The target was a bacterial CoA-binding protein. Its site combined several surface loops with neighboring helices and strands, offering both nonpolar patches and charged side chains.

Target sequence: MSDKRQRVVVVGASPNPERYSNRAMRMLLEHGHEAIPVHPAVAQIEGVPACKSLAEVSGPVDTATLYVSPIRSSAMQEELLKLKPQRVIFNPGAENPALRDALESADIKTIEACTLVMLRTKQF

Starting 77-residue minibinder: NIDKDDDGDGIFGRPEFRPVFNLLDRFVDLVLAVGDKKSPRYKSIRRSYRRRIRKLLRKEVDDEEAERILRILFKFL

Computed backbone of the complex, before any changes:
């Protein structure tokens, strides 16, 4: 039985196929999800037009998966609150307790997990 | 300290952690082939790979951070 299709924002997506955030883009697409890359400079990643920032993402978002450092994600706090995804995933090394607390106070669910593992184990 | 990377990739973009994620990929391949998380074979592979990944992590970060990352990597495994 296939997983429910999600609209997913990949924060810190990379055009470099050797980066795990690029693997996340590819695996999300392979699993039938809509994957929206956020990157400040490149026009597209894995054939999907990239948003320069979270502010450019329109419409409802099921999951925002974070591949950025806490310094960068703290700078995005207001944009994440405004986006109001149903869930935010903090990938390994992206943990940000202050941001987690702010998101959960706004009733946005958070999880510290590896997105690739969640996809491969059907826990996404 | 693993979060100072200007590439915006956290530890996934840091080359010193590539062996950790390569080993994790291998572990996931093996346990998906086994399937049953309750089986002795699954548990044995998990114990072995968790120990090996912990050792690799401790080369790069302190013990507390290594256990935090390990918990996150193995959350659904």
């Amino acid at each position: 039985m296939s997983d429910k299709r999600q609209r997913v924002v990949v924060v810190g997506a990379s055009p470099n196929p050797e980066r795990y955030s690029n693997r996340a883009m590819r695996m999300l697409l392979e699993h039938g999800h809509e994957a929206i890359p956020v990157h400040p400079a490149v026009a597209q990643i894995e054939g999907v037009p990239a948003c320069k920032s979270l502010a450019e993402v329109s419409g409802p978002v099921d999951t925002a998966t974070l591949y950025v450092s806490p310094i960068r994600s703290s700078a995005m706090q207001e944009e994440l609150l405004k986006l109001k995804p149903q869930r935010v995933i903090f990938n390994p090394g992206a943990e940000n307790p202050a941001l987690r607390d702010a998101l959960e106070s706004a009733d946005i669910k958070t999880i510290e997990a590896c997105t690739l593992v969640m996809l491969r184990t059907k826990q996404f | 300290n693993i979060d100072k990377d200007d590439d915006g990739d956290g530890i996934f973009g840091r080359p010193e952690f590539r062996p950790v994620f390569n080993l994790l990929d291998r572990f996931v391949d093996l346990v998906l082939a086994v399937g049953d998380k309750k089986s002795p074979r699954y548990k044995s592979i998990r114990r072995s790979y968790r120990r090996r990944i912990r050792k690799l992590l401790r080369k790069e970060v302190d013990d507390e951070e290594a256990e935090r990352i390990l918990r996150i990597l193995f959350k659904f495994l």

In the starting model, the binder's N-terminal loop lay against target R19, Y20, Y67 and P92. Its first helix faced target R23, V117 and R120, while its third helix and tail reached from target P92 to Q123.

All structures and binding effects were computed, and none was tested experimentally. Each mutant was built on and compared with the reference, the best design up to that point.

## Mutant 1

Once I11→W, F21→L and L24→R were in the sequence, predicted affinity was lower. Binder W11 and L21 kept their predecessors' partners, but R24, in the first helix, left target V117 for C114. Binder D25 also lost its salt bridge to target R120. Placing a charge at a nonpolar contact may have been costly.

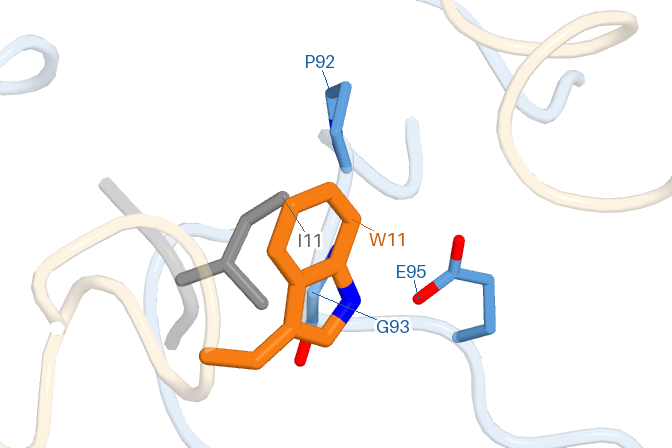
I11→W near target P92, G93 and E95, with the old side chain gray, the new one orange and target residues blue. In every panel, a dashed line is a polar contact in that particular model; the text follows the consensus of the predictions, so the two can differ.

## Mutant 2

With I2→P, D9→S and F12→N installed, the binder was predicted to be about equivalent. Binder positions 2 and 9 lost steady contact with the target. N12 gave up phenylalanine's packing on target N91 and P92 but hydrogen-bonded to the backbone of Y20 and S21, which may have compensated. The reference stayed.

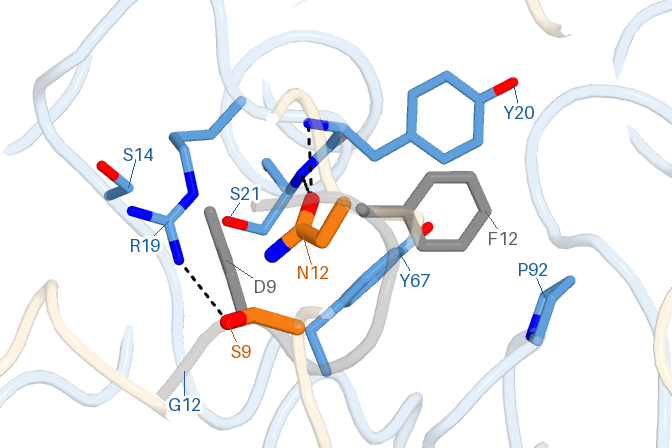
F12→N and D9→S near target R19, Y20, S21 and Y67.

## Mutant 3

The I11→M, F12→L and L73→H variant was predicted to bind far worse. Binder M11 slipped off target P92 and G93, and L12 kept only P92, losing both tyrosines and N91. Binder H73 set a polar ring against target P92 and C114. The loop's weakened packing, with no new hydrogen bonds in return, was a plausible cause.

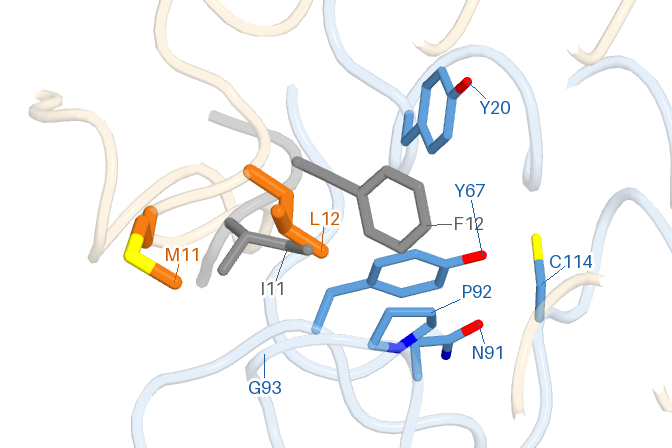
F12→L and I11→M near target Y20, Y67, P92 and G93.

## Mutant 4

Following D5→L, D25→I and D29→W, the modeled complex showed greatly impaired binding. Binder L5, like D5, only grazed the target. In the first helix, I25 lost the salt bridges to target R23 and R120, and W29 merely packed against R120. Stripping acidic partners from these arginines probably outweighed the new hydrogen bonds from binder D6 and D7.

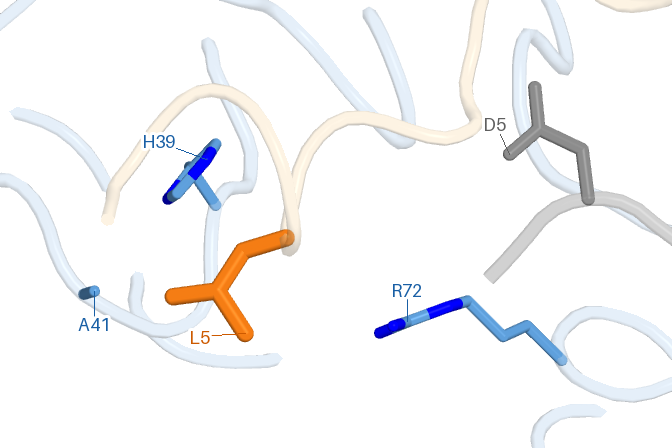
D5→L near target H39, A41 and R72, with the old binder laid onto the new pose.

## Mutant 5

Once D7→Y and G13→Y were in place, expected affinity was essentially unchanged. Binder position 7 traded its salt bridge with target R19 for packing on G12, H39, P40, V68 and R72, while binder Y13 only brushed target Y67. The broader contact brought no evident gain, and the reference stayed.

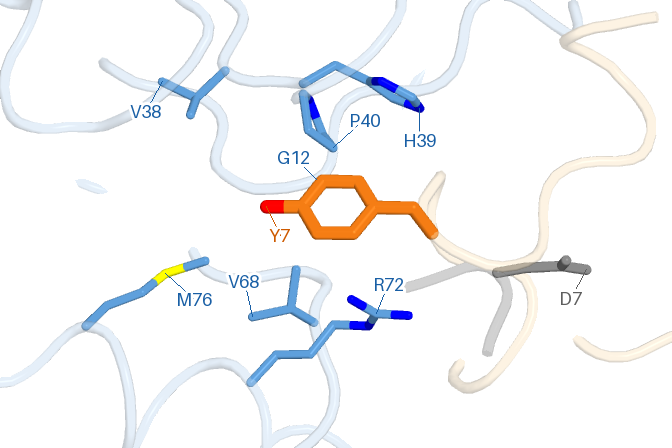
D7→Y near target G12, H39, P40, V68 and R72.

## Mutant 6

With K4→R and I72→K installed, the binder was predicted to be far inferior. Binder position 4 had no steady contact in either form, which pointed to position 72 in the third helix. Lysine there formed salt bridges with target E95 and E112 but lost isoleucine's packing on P92 and A113. Close fit appeared to matter more than complementary charge.

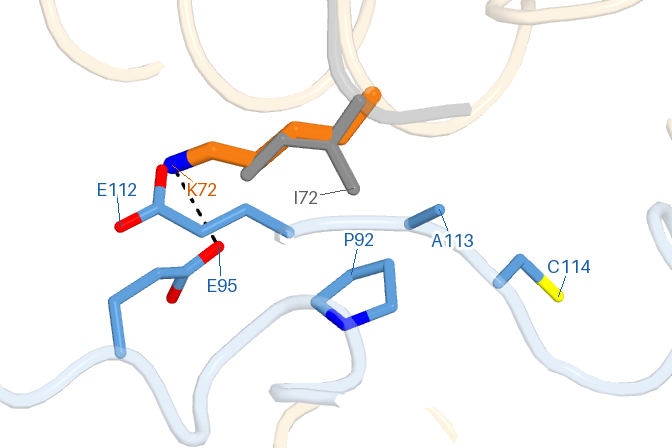
I72→K near target P92, E95, E112 and A113.

## Mutant 7

For the F12→H and D25→Y variant, the prediction was weaker binding. Binder H12 retained most of phenylalanine's partners. Binder Y25 packed on target Y20, C114 and L116 but could not replace the salt bridges to R23 and R120. As in mutant 4, the missing carboxylate was a likely liability.

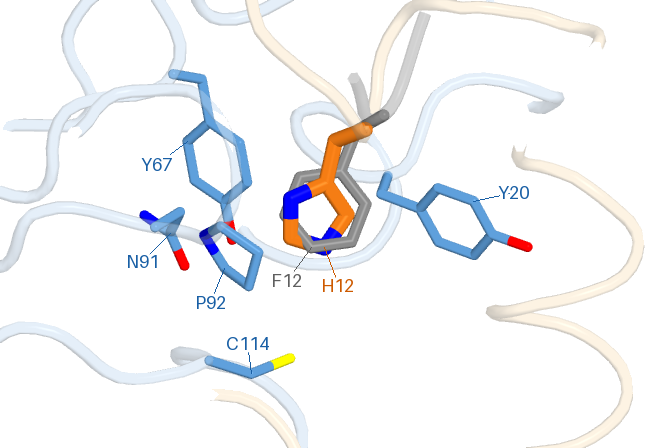
F12→H near target Y20, Y67, N91, P92 and C114.

## Mutant 8

Following F12→Q, V61→I and I72→T, the complex showed improved predicted binding, and this mutant became the reference. Binder T72 kept isoleucine's packing on target P92, E95, E112 and A113 and added a hydrogen bond to E95. Threonine's small, branched shape and hydroxyl seemed to suit this partly polar spot. Binder Q12 stayed on target Y20 and Y67, I61 made no steady contact, and R68, I69 and K75 gained packing. No substitution could be credited alone.

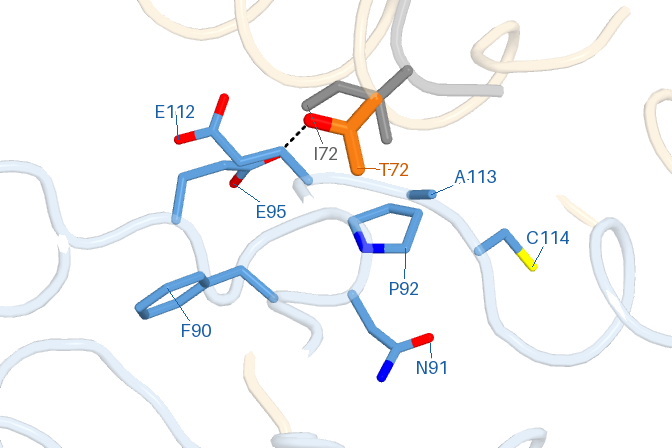
I72→T near target P92, E95, E112 and A113.

## Mutant 9

Once D5→E and D7→T were in the sequence, computed affinity remained about the same, and the reference was kept. Binder position 5 had no steady partner before or after. T7 skimmed target H39 and R72, where D7 had skimmed R72, so there was little interaction to lose.

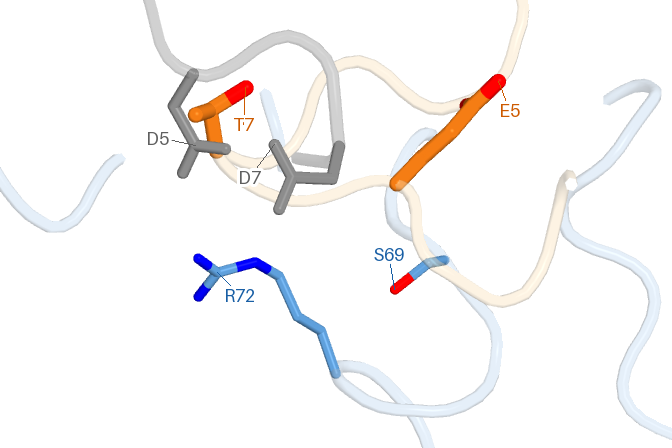
D7→T and D5→E near target S69 and R72, with the old binder laid onto the new pose.

## Mutant 10

With D6→E, D7→G and R68→V installed, the binder was modeled as equivalent, leaving the reference in place. Binder E6 gained packing on target P40 and a salt bridge to R72, G7 made only glancing contact, and V68 packed on target E95 as arginine had. Binder D3 replaced D9 in pairing with target R19, suggesting that the loop's acids could stand in for one another.

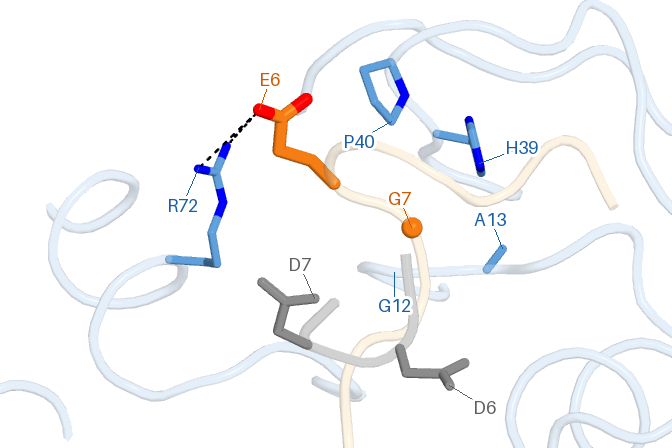
D7→G and D6→E near target H39, P40 and R72, with the old binder laid onto the new pose.

## Mutant 11

The D6→K and L24→Y variant was predicted to bind better and became the reference. Binder Y24 packed on target Y20 rather than V117, while V28 took over V117 and L32 met R120. Binder K6 lost aspartate's faint contact with target R19. An uncharged ring may have seated the first helix better, although K6's share was unknown. The gain came despite binder D25 losing its bridge to target R120.

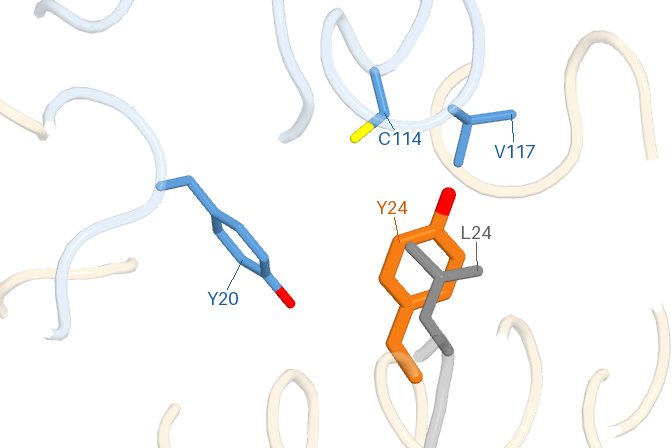
L24→Y near target Y20, C114 and V117.

## Mutant 12

Following D25→V and T72→I, modeled binding was severely impaired. Binder V25 still touched target Y20 but lost the hydrogen bond to it and the salt bridge to R23. Binder I72 lost the hydrogen bond to target E95 and the packing on N91. Both substitutions kept a nonpolar contact while removing a polar one, and either could have driven the drop.

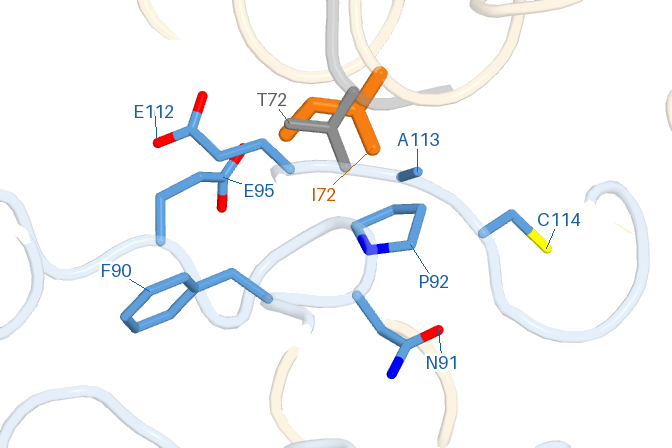
T72→I near target N91, P92, E95, E112 and A113.

## Mutant 13

Once D25→S and L32→Y were introduced, predicted affinity fell. Binder S25 preserved the hydrogen bond to target Y20 but lost the packing there and the salt bridge to R23, so a hydroxyl seemed an incomplete replacement for aspartate. Binder Y32 packed on target R120 as leucine had, although nearby V28 came off target V117.

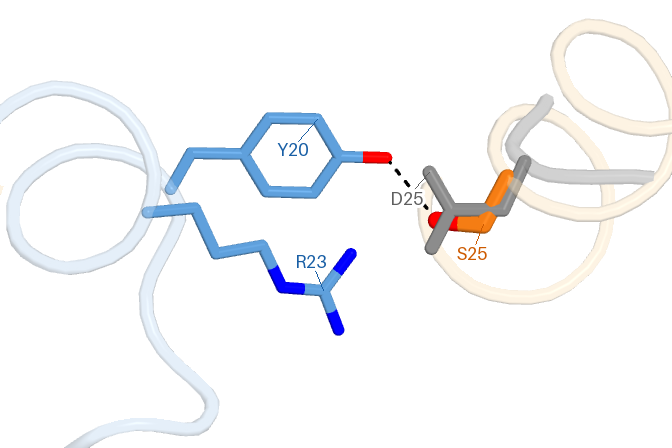
D25→S near target Y20 and R23.

## Mutant 14

With I69→L and T72→R installed, the binder was expected to be much inferior. Binder L69 shifted from target G93 to P92. Binder R72 formed salt bridges with target E95 and E112 but gave up threonine's packing on N91, P92 and A113. This echoed mutant 6, suggesting that long basic side chains reached the glutamates at the expense of the snug fit.

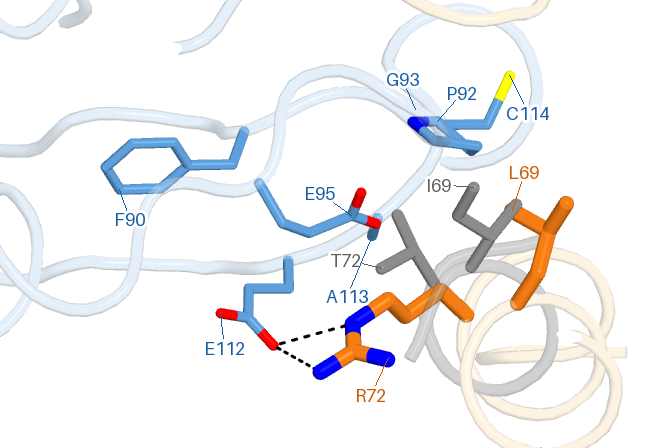
T72→R and I69→L near target P92, G93, E95, E112 and A113.

## Mutant 15

For the Q12→E and L77→I variant, predicted binding was about the same, so the reference stood. Binder E12 kept packing on target Y20, added R19 and hydrogen-bonded to the Y20 backbone, while I77 held leucine's place on target V117. Binder D5 lost its contacts with target R72, possibly offsetting any gain.

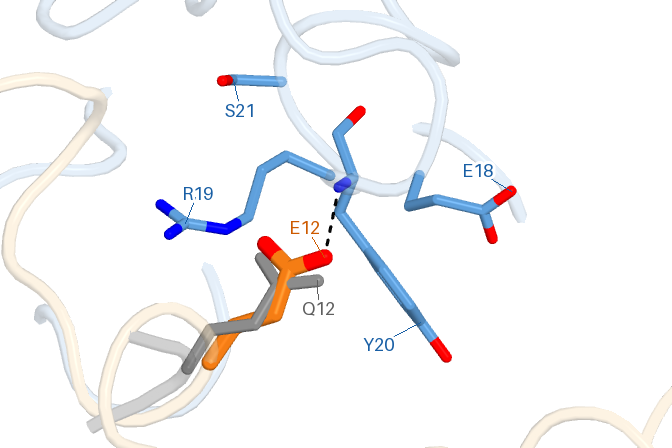
Q12→E near target R19 and Y20.

## Mutant 16

Following D9→E and L73→M, the complex showed improved computed binding and became the reference. Binder E9 kept the packing and salt bridge with target R19, and M73 stayed on target P92. Binder Q12 gained a hydrogen bond to the target P92 backbone. The longer side chains may have eased the fit, but their unchanged partners did little to explain the gain.

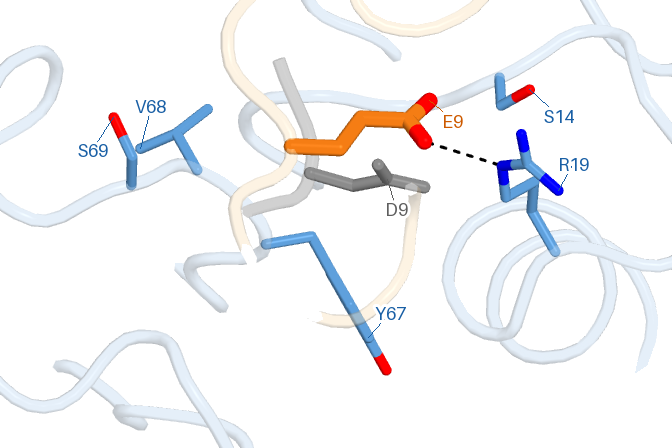
D9→E near target R19, Y67 and S69.

## Mutant 17

Once I69→L and F76→I were in the sequence, expected affinity was lower. Binder L69 again moved from target G93 to P92. In the tail, I76 kept target M118 and Q123 but exchanged A113 for V117. The smaller side chain may have covered this patch less fully, though L69, shared with mutant 14, could also have been responsible.

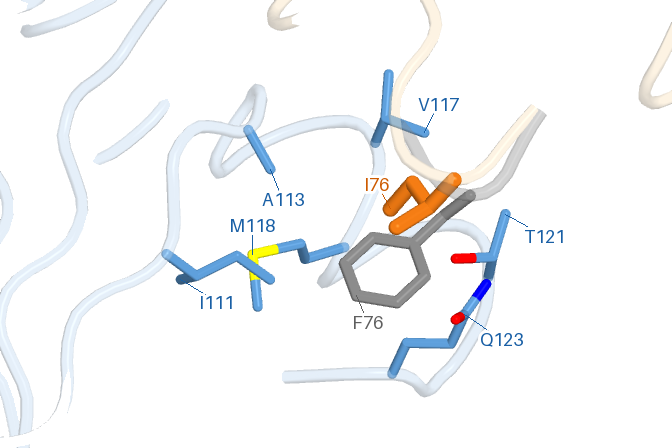
F76→I near target A113, V117, M118 and Q123.

## The resulting design

The best design overall was mutant 16, which carried D6→K, D9→E, F12→Q, L24→Y, V61→I, I72→T and L73→M. It was predicted to bind far better than the starting design, and its interface was modeled with confidence.

Final sequence: NIDKDKDGEGIQGRPEFRPVFNLYDRFVDLVLAVGDKKSPRYKSIRRSYRRRIRKLLRKEIDDEEAERILRTMFKFL

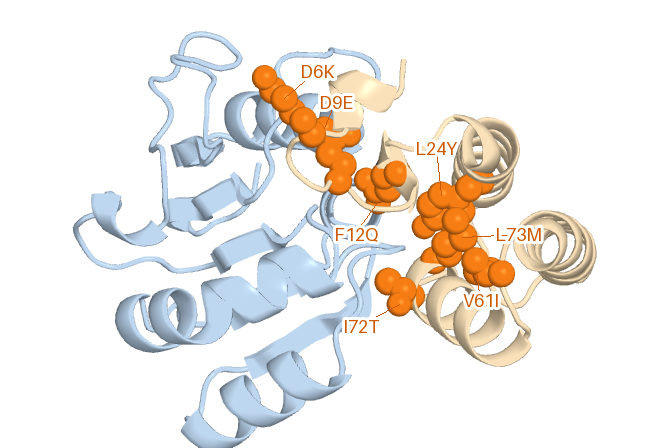
The final complex, with the target pale blue, the binder pale orange and side chains that differ from the start as orange spheres.

## What the predictions favored

Because substitutions were always made in groups, these preferences were inferred. The clearest concerned binder positions 25 and 72. At 25, the predictions favored aspartate, which paired with target R23 and hydrogen-bonded to Y20; every mutant that replaced it fared worse. At 72, they favored threonine, compact enough to pack against target P92 and A113 while hydrogen-bonding to E95. Lysine and arginine there accompanied large predicted losses despite their salt bridges.

Around these anchors, the favored first helix had an uncharged ring at 24, which rested on target C114 in the final model, nonpolar V28 on target V117, and acidic D29 beside target R120. At the binder's C-terminal end, the predictions favored hydrophobic side chains: I69 on target G93, M73 on P92, F76 on A113 and M118, and leucine or isoleucine at 77 on V117.

In the binder's N-terminal loop, the favored design kept I11 on target G93 and placed E9 against target R19. Position 12 accepted glutamine, asparagine or glutamate, each able to hydrogen-bond to the target backbone, whereas leucine and histidine appeared only in poorer mutants. Extra contacts from binder positions 6 and 7 brought no clear predicted benefit. Overall, the models argued against removing the acids facing target R23 and R120, putting charged or polar groups on the nonpolar contacts at binder 24 and 73, or trading close packing for a salt bridge at binder 72.